# A minibinder against a Micrococcaceae ATP-binding protein

A site assembled from helix, strand and loop asks a binder to cover scattered nonpolar groups without stranding the polar ones between them. This ATP-binding protein from Micrococcaceae posed that problem, with aliphatic and aromatic side chains lying among amides, charges and exposed backbone.

The target sequence, possibly one domain of the protein: MNENTQDRPITITATNKDELERELNHVVKLTQEKAITEGLRGILVTHEAPGRFTVALHEDVPFGLTREKQAW

The starting 89-residue minibinder: GEEELFEEARREVRAVFREARRELRRVPGDPKAPFRIRNRGLAELRSVVRRLERRSLDGEAAAERLPAVIRAMSRRNPDLPFQILPLRL

Here is the predicted structure of the unmutated complex.
């Protein structure tokens, strides 16, 4: 009974550090609200490619934590 | 000089991590506390980086060194509620 829209990663593309910091901060905070509502998973930030990141709830991340990985 | 400014900033970074751990100990069971502690810690670390960048003669070089220290500390503290990565494009 998963909400498909809640589980979809949010993609961020940025061309400079200030833009990245603002966009990532915003999306992570939105995802924190989703994490708190669900109460089960933490947040995974994936560096997908230069200037491209995704943010999603992930079962491998303990609730309350935000982890990162580089996919490339 | 420049190395003294960097070492001061590094000490500030360590203090942020230390305070985050201290605060986490004070609020066991609050499901919002880890996120609050992370968000404040990240803001504080960004301020440290900005201050070092402004005070340093070669602000761009200084602004590259400190985020690397922060990433290393985050990796060494995986049990804290905040991973402050990525700080790089």
């Amino acid at each position: 009974m998963n909400e498909n829209t809640q589980d979809r990663p949010i993609t961020i593309t940025a061309t400079n550090k200030d833009e990245l910091e603002r966009e990532l901060n915003h999306v992570v905070k939105l995802t924190q609200e989703k994490a708190i509502t669900e109460g089960l998973r933490g947040i995974l930030v994936t560096h997908e490619a230069p200037g491209r990141f995704t943010v999603a709830l992930h079962e491998d991340v303990p609730f309350g934590l935000t982890r990162e990985k580089q996919a490339w | 000089g420049e190395e003294e400014l960097f070492e001061e900033a590094r000490r500030e970074v360590r203090a942020v991590f230390r305070e985050a751990r201290r605060e986490l100990r004070r609020v066991p069971g609050d499901p919002k506390a880890p996120f609050r502690i992370r968000n404040r810690g990240l803001a504080e670390l960004r301020s440290v980086v900005r201050r070092l960048e402004r005070r340093s003669l070669d602000g761009e070089a200084a602004a590259e060194r400190l985020p690397a220290v922060i990433r290393a500390m985050s990796r060494r503290n995986p049990d804290l509620p905040f991973q402050i990565l990525p700080l790089r494009l």

All structures and binding outcomes here came from computation rather than measurement.

The binder's second helix lay against target Gln32, Ile36, Phe63 and Gly64, while its C-terminal loop ran past target Arg67 and Leu24 toward Leu20. Each design was made from the best so far, the current lead, and compared with it.

## Phe82Leu and Leu87Pro

In the binder's terminal loop, Phe82 had no steady partner and Leu87 grazed target Lys17. Grafting Phe82Leu and Leu87Pro onto the starting design improved its predicted grip, and both were kept. Leu82 also lacked a partner, and Pro87 only brushed target Lys17 and Leu20. Proline may have stiffened the loop, but the contacts did not explain the gain.

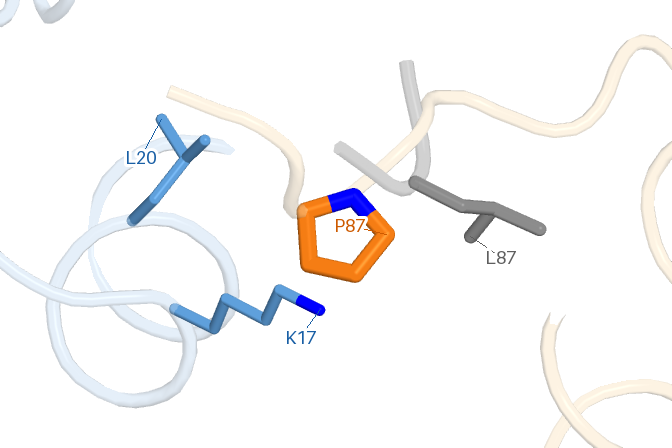
Leu87Pro beside target Lys17 and Leu20, with the old side chain gray, the new one orange and target residues blue. These views use one predicted model apiece and draw its polar contacts as dashes; the description keeps to bonds found in a majority of the models.

## Arg46Leu and Leu85Ile

Binder Arg46, in the second helix, formed a salt bridge with target Glu21, and loop residue Leu85 rested on target Leu24, Val45 and Glu68. With both mutations applied, predicted binding weakened sharply. No reliable bound arrangement emerged. Either the lost charge or isoleucine's branching near the backbone could have been responsible.

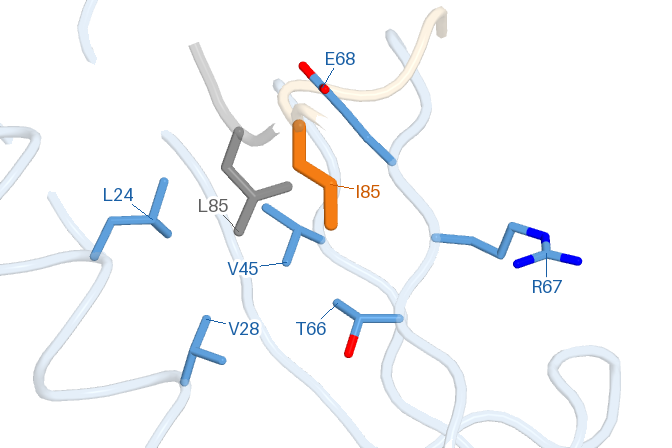
Leu85Ile overlaid on the earlier pose, near target Leu24, Val28, Val45 and Glu68.

## Phe35Leu and Pro87Gly

Phe35, on the binder's second helix, lay against target Gln32, Ile36, Phe63 and Gly64, while binder Pro87 skimmed target Lys17 and Leu20. These mutations appeared to leave computed affinity far lower. The binder could not be placed with confidence. Leucine offers no flat ring and glycine frees the backbone, so both were plausible causes.

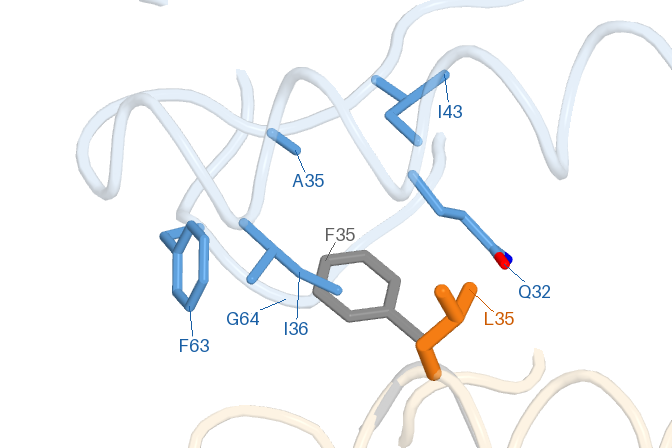
Phe35Leu overlaid on the earlier pose, among target Gln32, Ile36, Phe63 and Gly64.

## Arg38Tyr and Leu89Asp

The binder's helical Arg38 leaned on target Thr66, and its terminal Leu89 nestled against target Ala14, Thr15, Asn16 and Leu20. The mutated pair was predicted to make a worse binder. Tyr38 met target Val28 and Thr66, and binder Gln83 gained target Arg67, but Asp89 only grazed target His47, Pro50 and Gly51. Lost nonpolar packing at the terminus probably outweighed the additions.

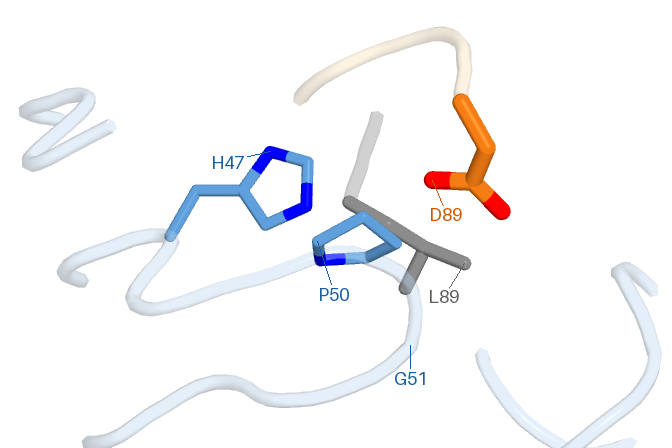
Leu89Asp near target His47, Pro50 and Gly51, with the old binder overlaid on the new pose.

## Arg88His

Arg88, in the binder's loop, lightly touched target Leu20, His47, Phe53 and Gln70. Introducing histidine left the modelled grip about the same, and the current lead was retained. His88 brushed the same residues except Gln70, suggesting that arginine's reach and charge had contributed little.

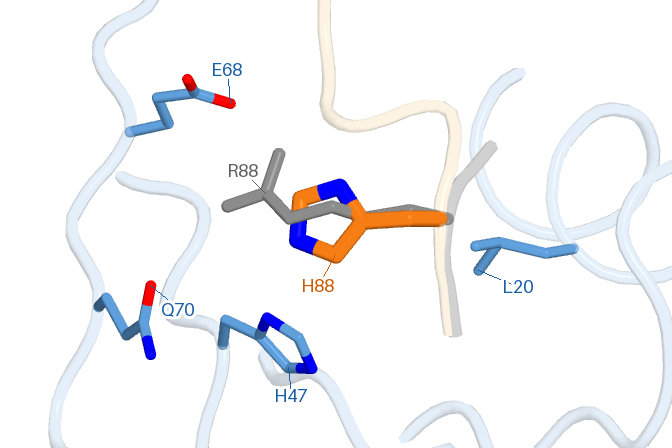
Arg88His with target Leu20, His47, Glu68 and Gln70.

## Phe35His

This mutation changed only the binder ring that covered target Gln32, Ile36, Phe63 and Gly64. With histidine in place, the association was expected to weaken greatly. No dependable pose was found. Although aromatic, imidazole is smaller and more polar than a phenyl ring, and it probably covered this patch too poorly to repay the cost of shedding water.

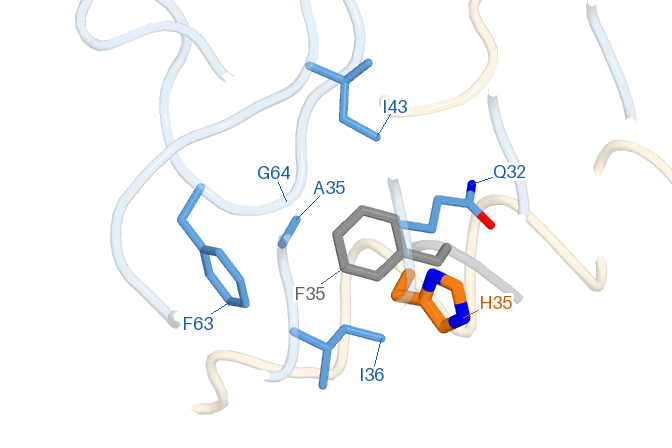
Phe35His among target Gln32, Ile36, Phe63 and Gly64.

## Asn39Tyr

One helical turn along the binder, Asn39 formed a hydrogen bond with target Gln32. Tyrosine here seemed to leave predicted affinity much lower. The binding mode became uncertain, perhaps because a long, rigid phenol could neither reproduce the short amide's bond nor fit its space.

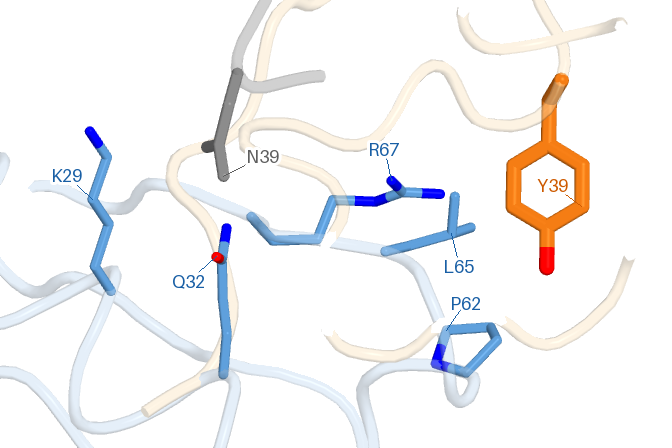
Asn39Tyr overlaid on the earlier pose, near target Lys29, Gln32 and Leu65.

## Pro87Tyr and Arg88Gln

Binder Pro87 grazed target Lys17 and Leu20, and its neighbour Arg88 grazed target Leu20, His47, Phe53 and Gln70. The double mutation was predicted to be roughly neutral and was not kept. Tyr87 settled against target Leu20, His47 and Phe53, while Gln88 met target Leu24 and hydrogen-bonded to Asn25. Binder Leu89, however, lost target Ala14, Thr15 and Asn16, so the loop had apparently traded one set of contacts for another.

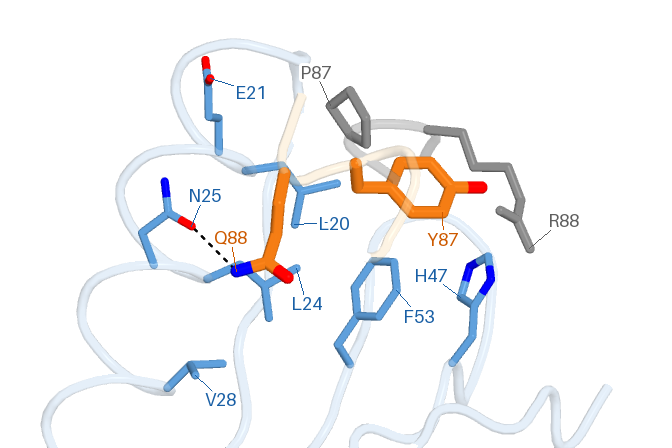
Pro87Tyr and Arg88Gln with target Leu20, Leu24, Asn25, His47 and Phe53.

## Pro31Leu and Phe35Thr

Pro31, just ahead of the binder's second helix, rested on target Phe63, part of the patch beneath binder Phe35. Grafting both mutations onto the current lead greatly loosened its predicted grip. No convincing complex formed in the model. Threonine's small size and polarity offered a likely reason, though losing proline's constraint may also have mattered.

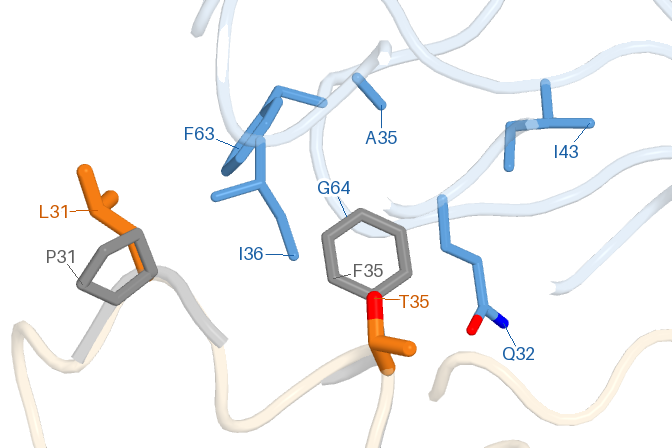
Pro31Leu and Phe35Thr overlaid on the earlier pose, near target Ile36, Phe63 and Gly64.

## Phe35Lys and Leu89His

Binder Phe35 covered the patch around target Ile36, and binder Leu89 touched target Ala14, Thr15, Asn16 and Leu20. When both were mutated, computed binding weakened severely. The binder's position was unresolved. Both replacements favor water more than the originals, and either could have undermined nonpolar packing.

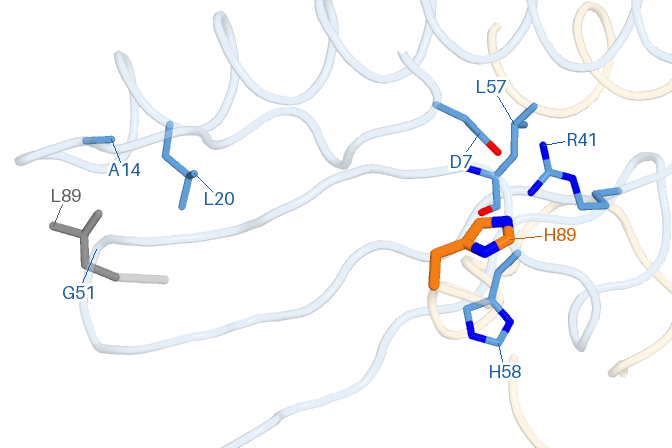
Leu89His overlaid on the earlier pose, with target residues including Ala14, Leu20 and Gly51.

## Ile84Pro

Ile84, in the binder's loop, made only glancing contact with target Glu68. Proline appeared to leave predicted affinity higher, and this design became the current lead. Pro84 touched the same residue just as lightly, so contacts gave no explanation. Its ring may have restrained the loop near the bound shape, reducing the entropic cost of binding.

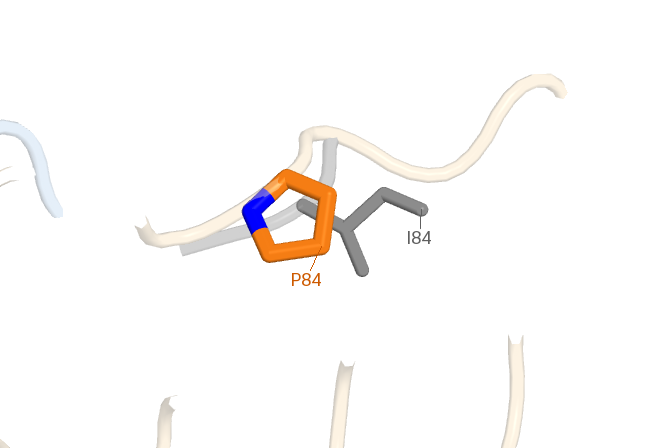
Ile84Pro, with no target residue close enough to be drawn.

## Phe35Val and Gln83Glu

Binder Phe35 still covered its patch, while loop residue Gln83 skirted target Thr66, Arg67 and Glu68. Valine and glutamate together gave what was probably a far worse binder, by prediction. No trustworthy pose emerged. Valine is small and poorly suited to helices, and the new carboxylate might have been repelled by target Glu68, but these effects were not separated.

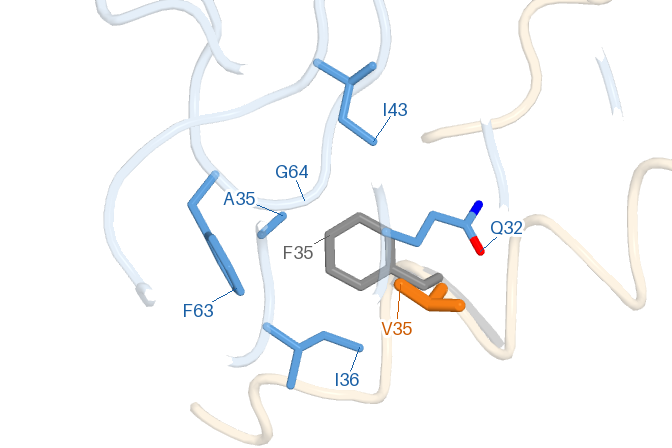
Phe35Val overlaid on the earlier pose, among target Gln32, Ile36, Phe63 and Gly64.

## Phe35Tyr and Arg46Ala

Binder Phe35 contacted target Gln32, Ile36, Phe63 and Gly64, whereas binder Arg46 by now scarcely reached target Glu21. Adding these mutations to the current lead tightened its modelled grip, and both were carried forward. Tyr35 kept the ring's contacts, added target Ala35 and hydrogen-bonded to the backbone of target Gly64. Ala46 had no steady partner. A hydroxyl that found a partner without sacrificing aromatic packing plausibly helped, although helix-favoring alanine may have shared the credit.

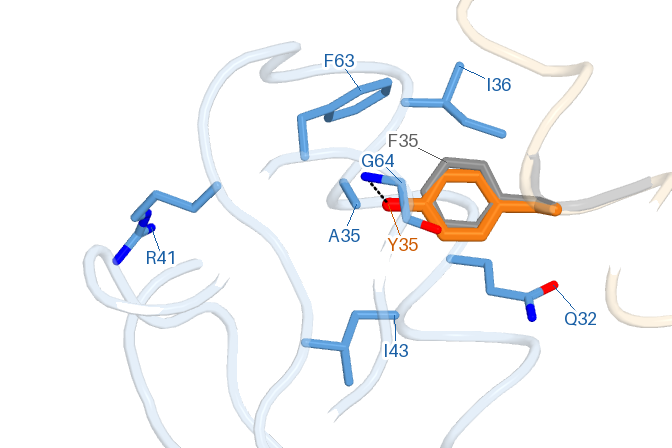
Phe35Tyr among target Gln32, Ala35, Ile36, Phe63 and Gly64.

## Gln83His and Pro87Asn

In the binder's loop, Gln83 brushed target Thr66 and Arg67, and Pro87 brushed target Lys17. With both mutations applied, binding was expected to strengthen, and the design became the current lead. His83 lay against target Arg67, while Asn87 only grazed target Lys17 and Leu20. Binder Leu85 gained target Asn25, and binder Pro86 gained target Leu24 and Val45. Imidazole can stack against arginine, and the pair seemed to seat the intervening loop more closely.

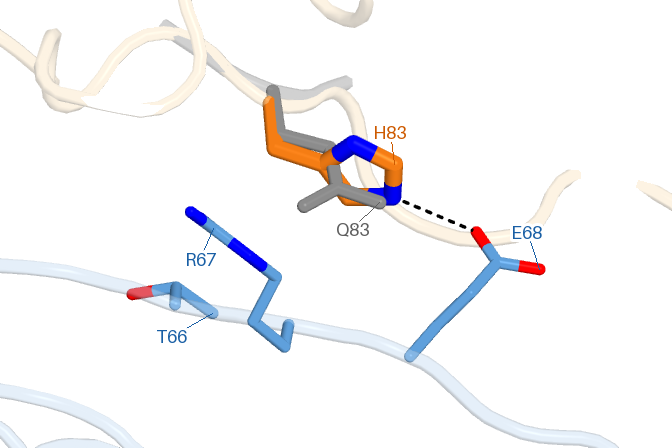
Gln83His beside target Thr66, Arg67 and Glu68.

## Pro34Gln and Asn87Leu

Pro34, early in the binder's second helix, sat against target Gly64, and binder Asn87 skimmed target Lys17 and Leu20. The mutations seemed to leave computed affinity far lower. The complex could not be modelled reliably. Since the starting design had accommodated Leu87, suspicion fell more on the loss of proline's compact fit against glycine, though that change was not isolated.

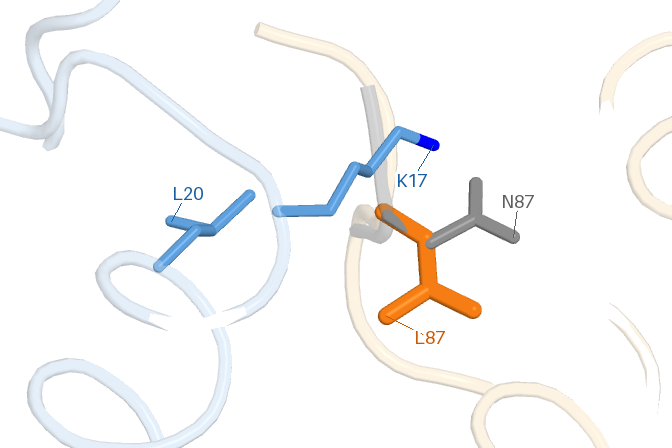
Asn87Leu beside target Lys17 and Leu20.

## Lys32Leu and Leu85Tyr

The binder's helical Lys32 lay along target Ile36, and its Leu85 touched target Leu24, Asn25 and Val28. The prediction for this pair was a much worse binder. Both new residues kept those partners, and Tyr85 added a hydrogen bond to target Asn25. Binder Tyr35, Asn39 and Arg88 also gained target Ile43, Lys29 and Gln70, respectively. Binder Leu89, however, lost its backbone hydrogen bond with target Gly51. The larger ring may have displaced the terminus, but the contacts accounted poorly for so large a decline.

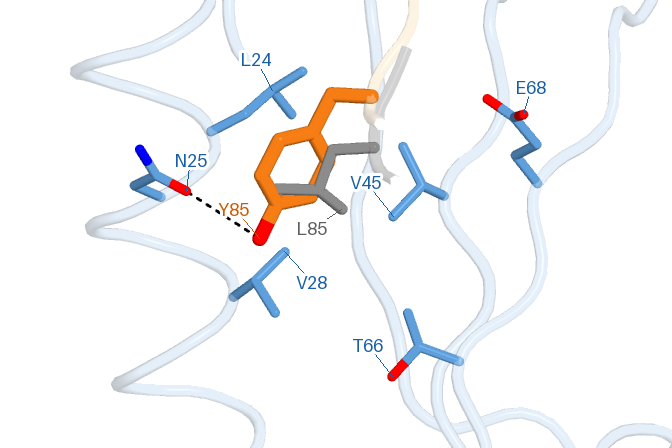
Leu85Tyr among target Leu24, Asn25, Val28 and Val45.

## Leu80Ala

Leu80, earlier in the binder's loop, hardly touched target Leu65. Trimming it to alanine greatly loosened the predicted grip. Ala80 still grazed that residue, but binder His83 lost its packing against target Arg67. Leucine may therefore have supported the loop's shape and positioned other residues for contact.

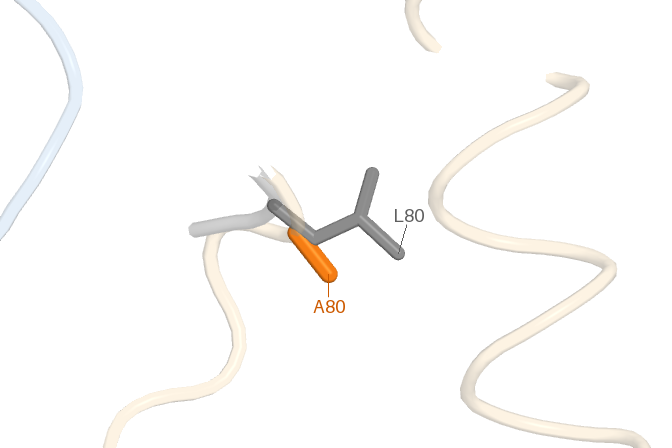
Leu80Ala, with no target residue near enough to appear.

## Lys32Ile and Asn39Ser

On the binder's second helix, Lys32 touched target Ile36 and Asn39 hydrogen-bonded to target Gln32. When both were replaced, modelled binding weakened drastically. No well-defined pose remained. Serine may have been too short to preserve the bond, and branched isoleucine may have disturbed the start of the helix.

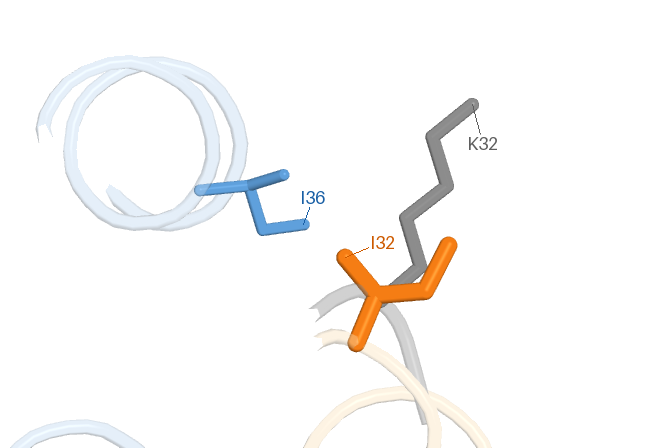
Lys32Ile beside target Ile36.

## Leu89Gly

Binder Leu89 fitted against target Ala14, Thr15, Asn16, Leu20 and Gly51, and its backbone hydrogen-bonded to target His47 and the Gly51 backbone. Glycine appeared to leave predicted affinity far lower. Gly89 merely brushed target Lys17, Leu20 and Gly51, and both bonds disappeared. The leucine side chain had probably held its own backbone in position to form them.

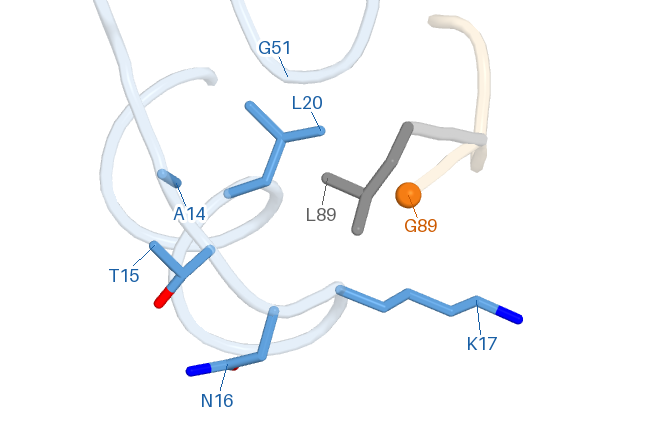
Leu89Gly with target Ala14, Thr15, Asn16, Lys17, Leu20 and Gly51.

## The final design and the preferences of the site

The best design was the one produced by Gln83His and Pro87Asn. Relative to the start it carried Phe35Tyr, Arg46Ala, Phe82Leu, Gln83His, Ile84Pro and Leu87Asn, and it was predicted to bind far better, with a confidently modelled interface.

Its sequence: GEEELFEEARREVRAVFREARRELRRVPGDPKAPYRIRNRGLAELASVVRRLERRSLDGEAAAERLPAVIRAMSRRNPDLPLHPLPNRL

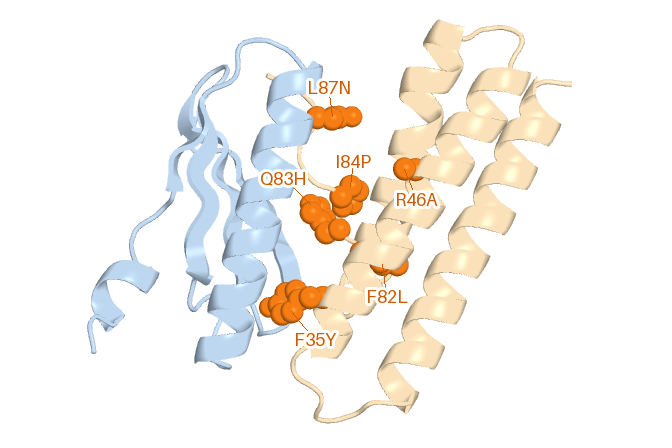
The final complex, with the target pale blue, the binder pale orange and side chains that differ from the start as orange spheres.

On the binder's second helix, the predictions favored a six-membered aromatic ring at position 35, with tyrosine able both to cover target Ile36 and Phe63 and to bond to the Gly64 backbone. They also favored keeping the short amide of binder Asn39 opposite target Gln32. Binder Pro31, Lys32, Pro34 and Arg38 supplied the surrounding packing, though none was tested alone.

In the binder's terminal loop, they favored a nonpolar leucine at 89 beside target Leu20, with Leu85 and Pro86 over target Leu24 and His83 against target Arg67. Binder Leu80 and Pro84 mattered despite little contact, probably by shaping the loop. Position 88 tolerated change, and the charge at 46 was dispensable in the later designs.

The predictions argued against smaller or charged replacements at binder position 35, a bulky ring at 39, and a small or polar residue at 89. Added contacts brought no predicted benefit in the designs where the terminal residue lost part of its hold.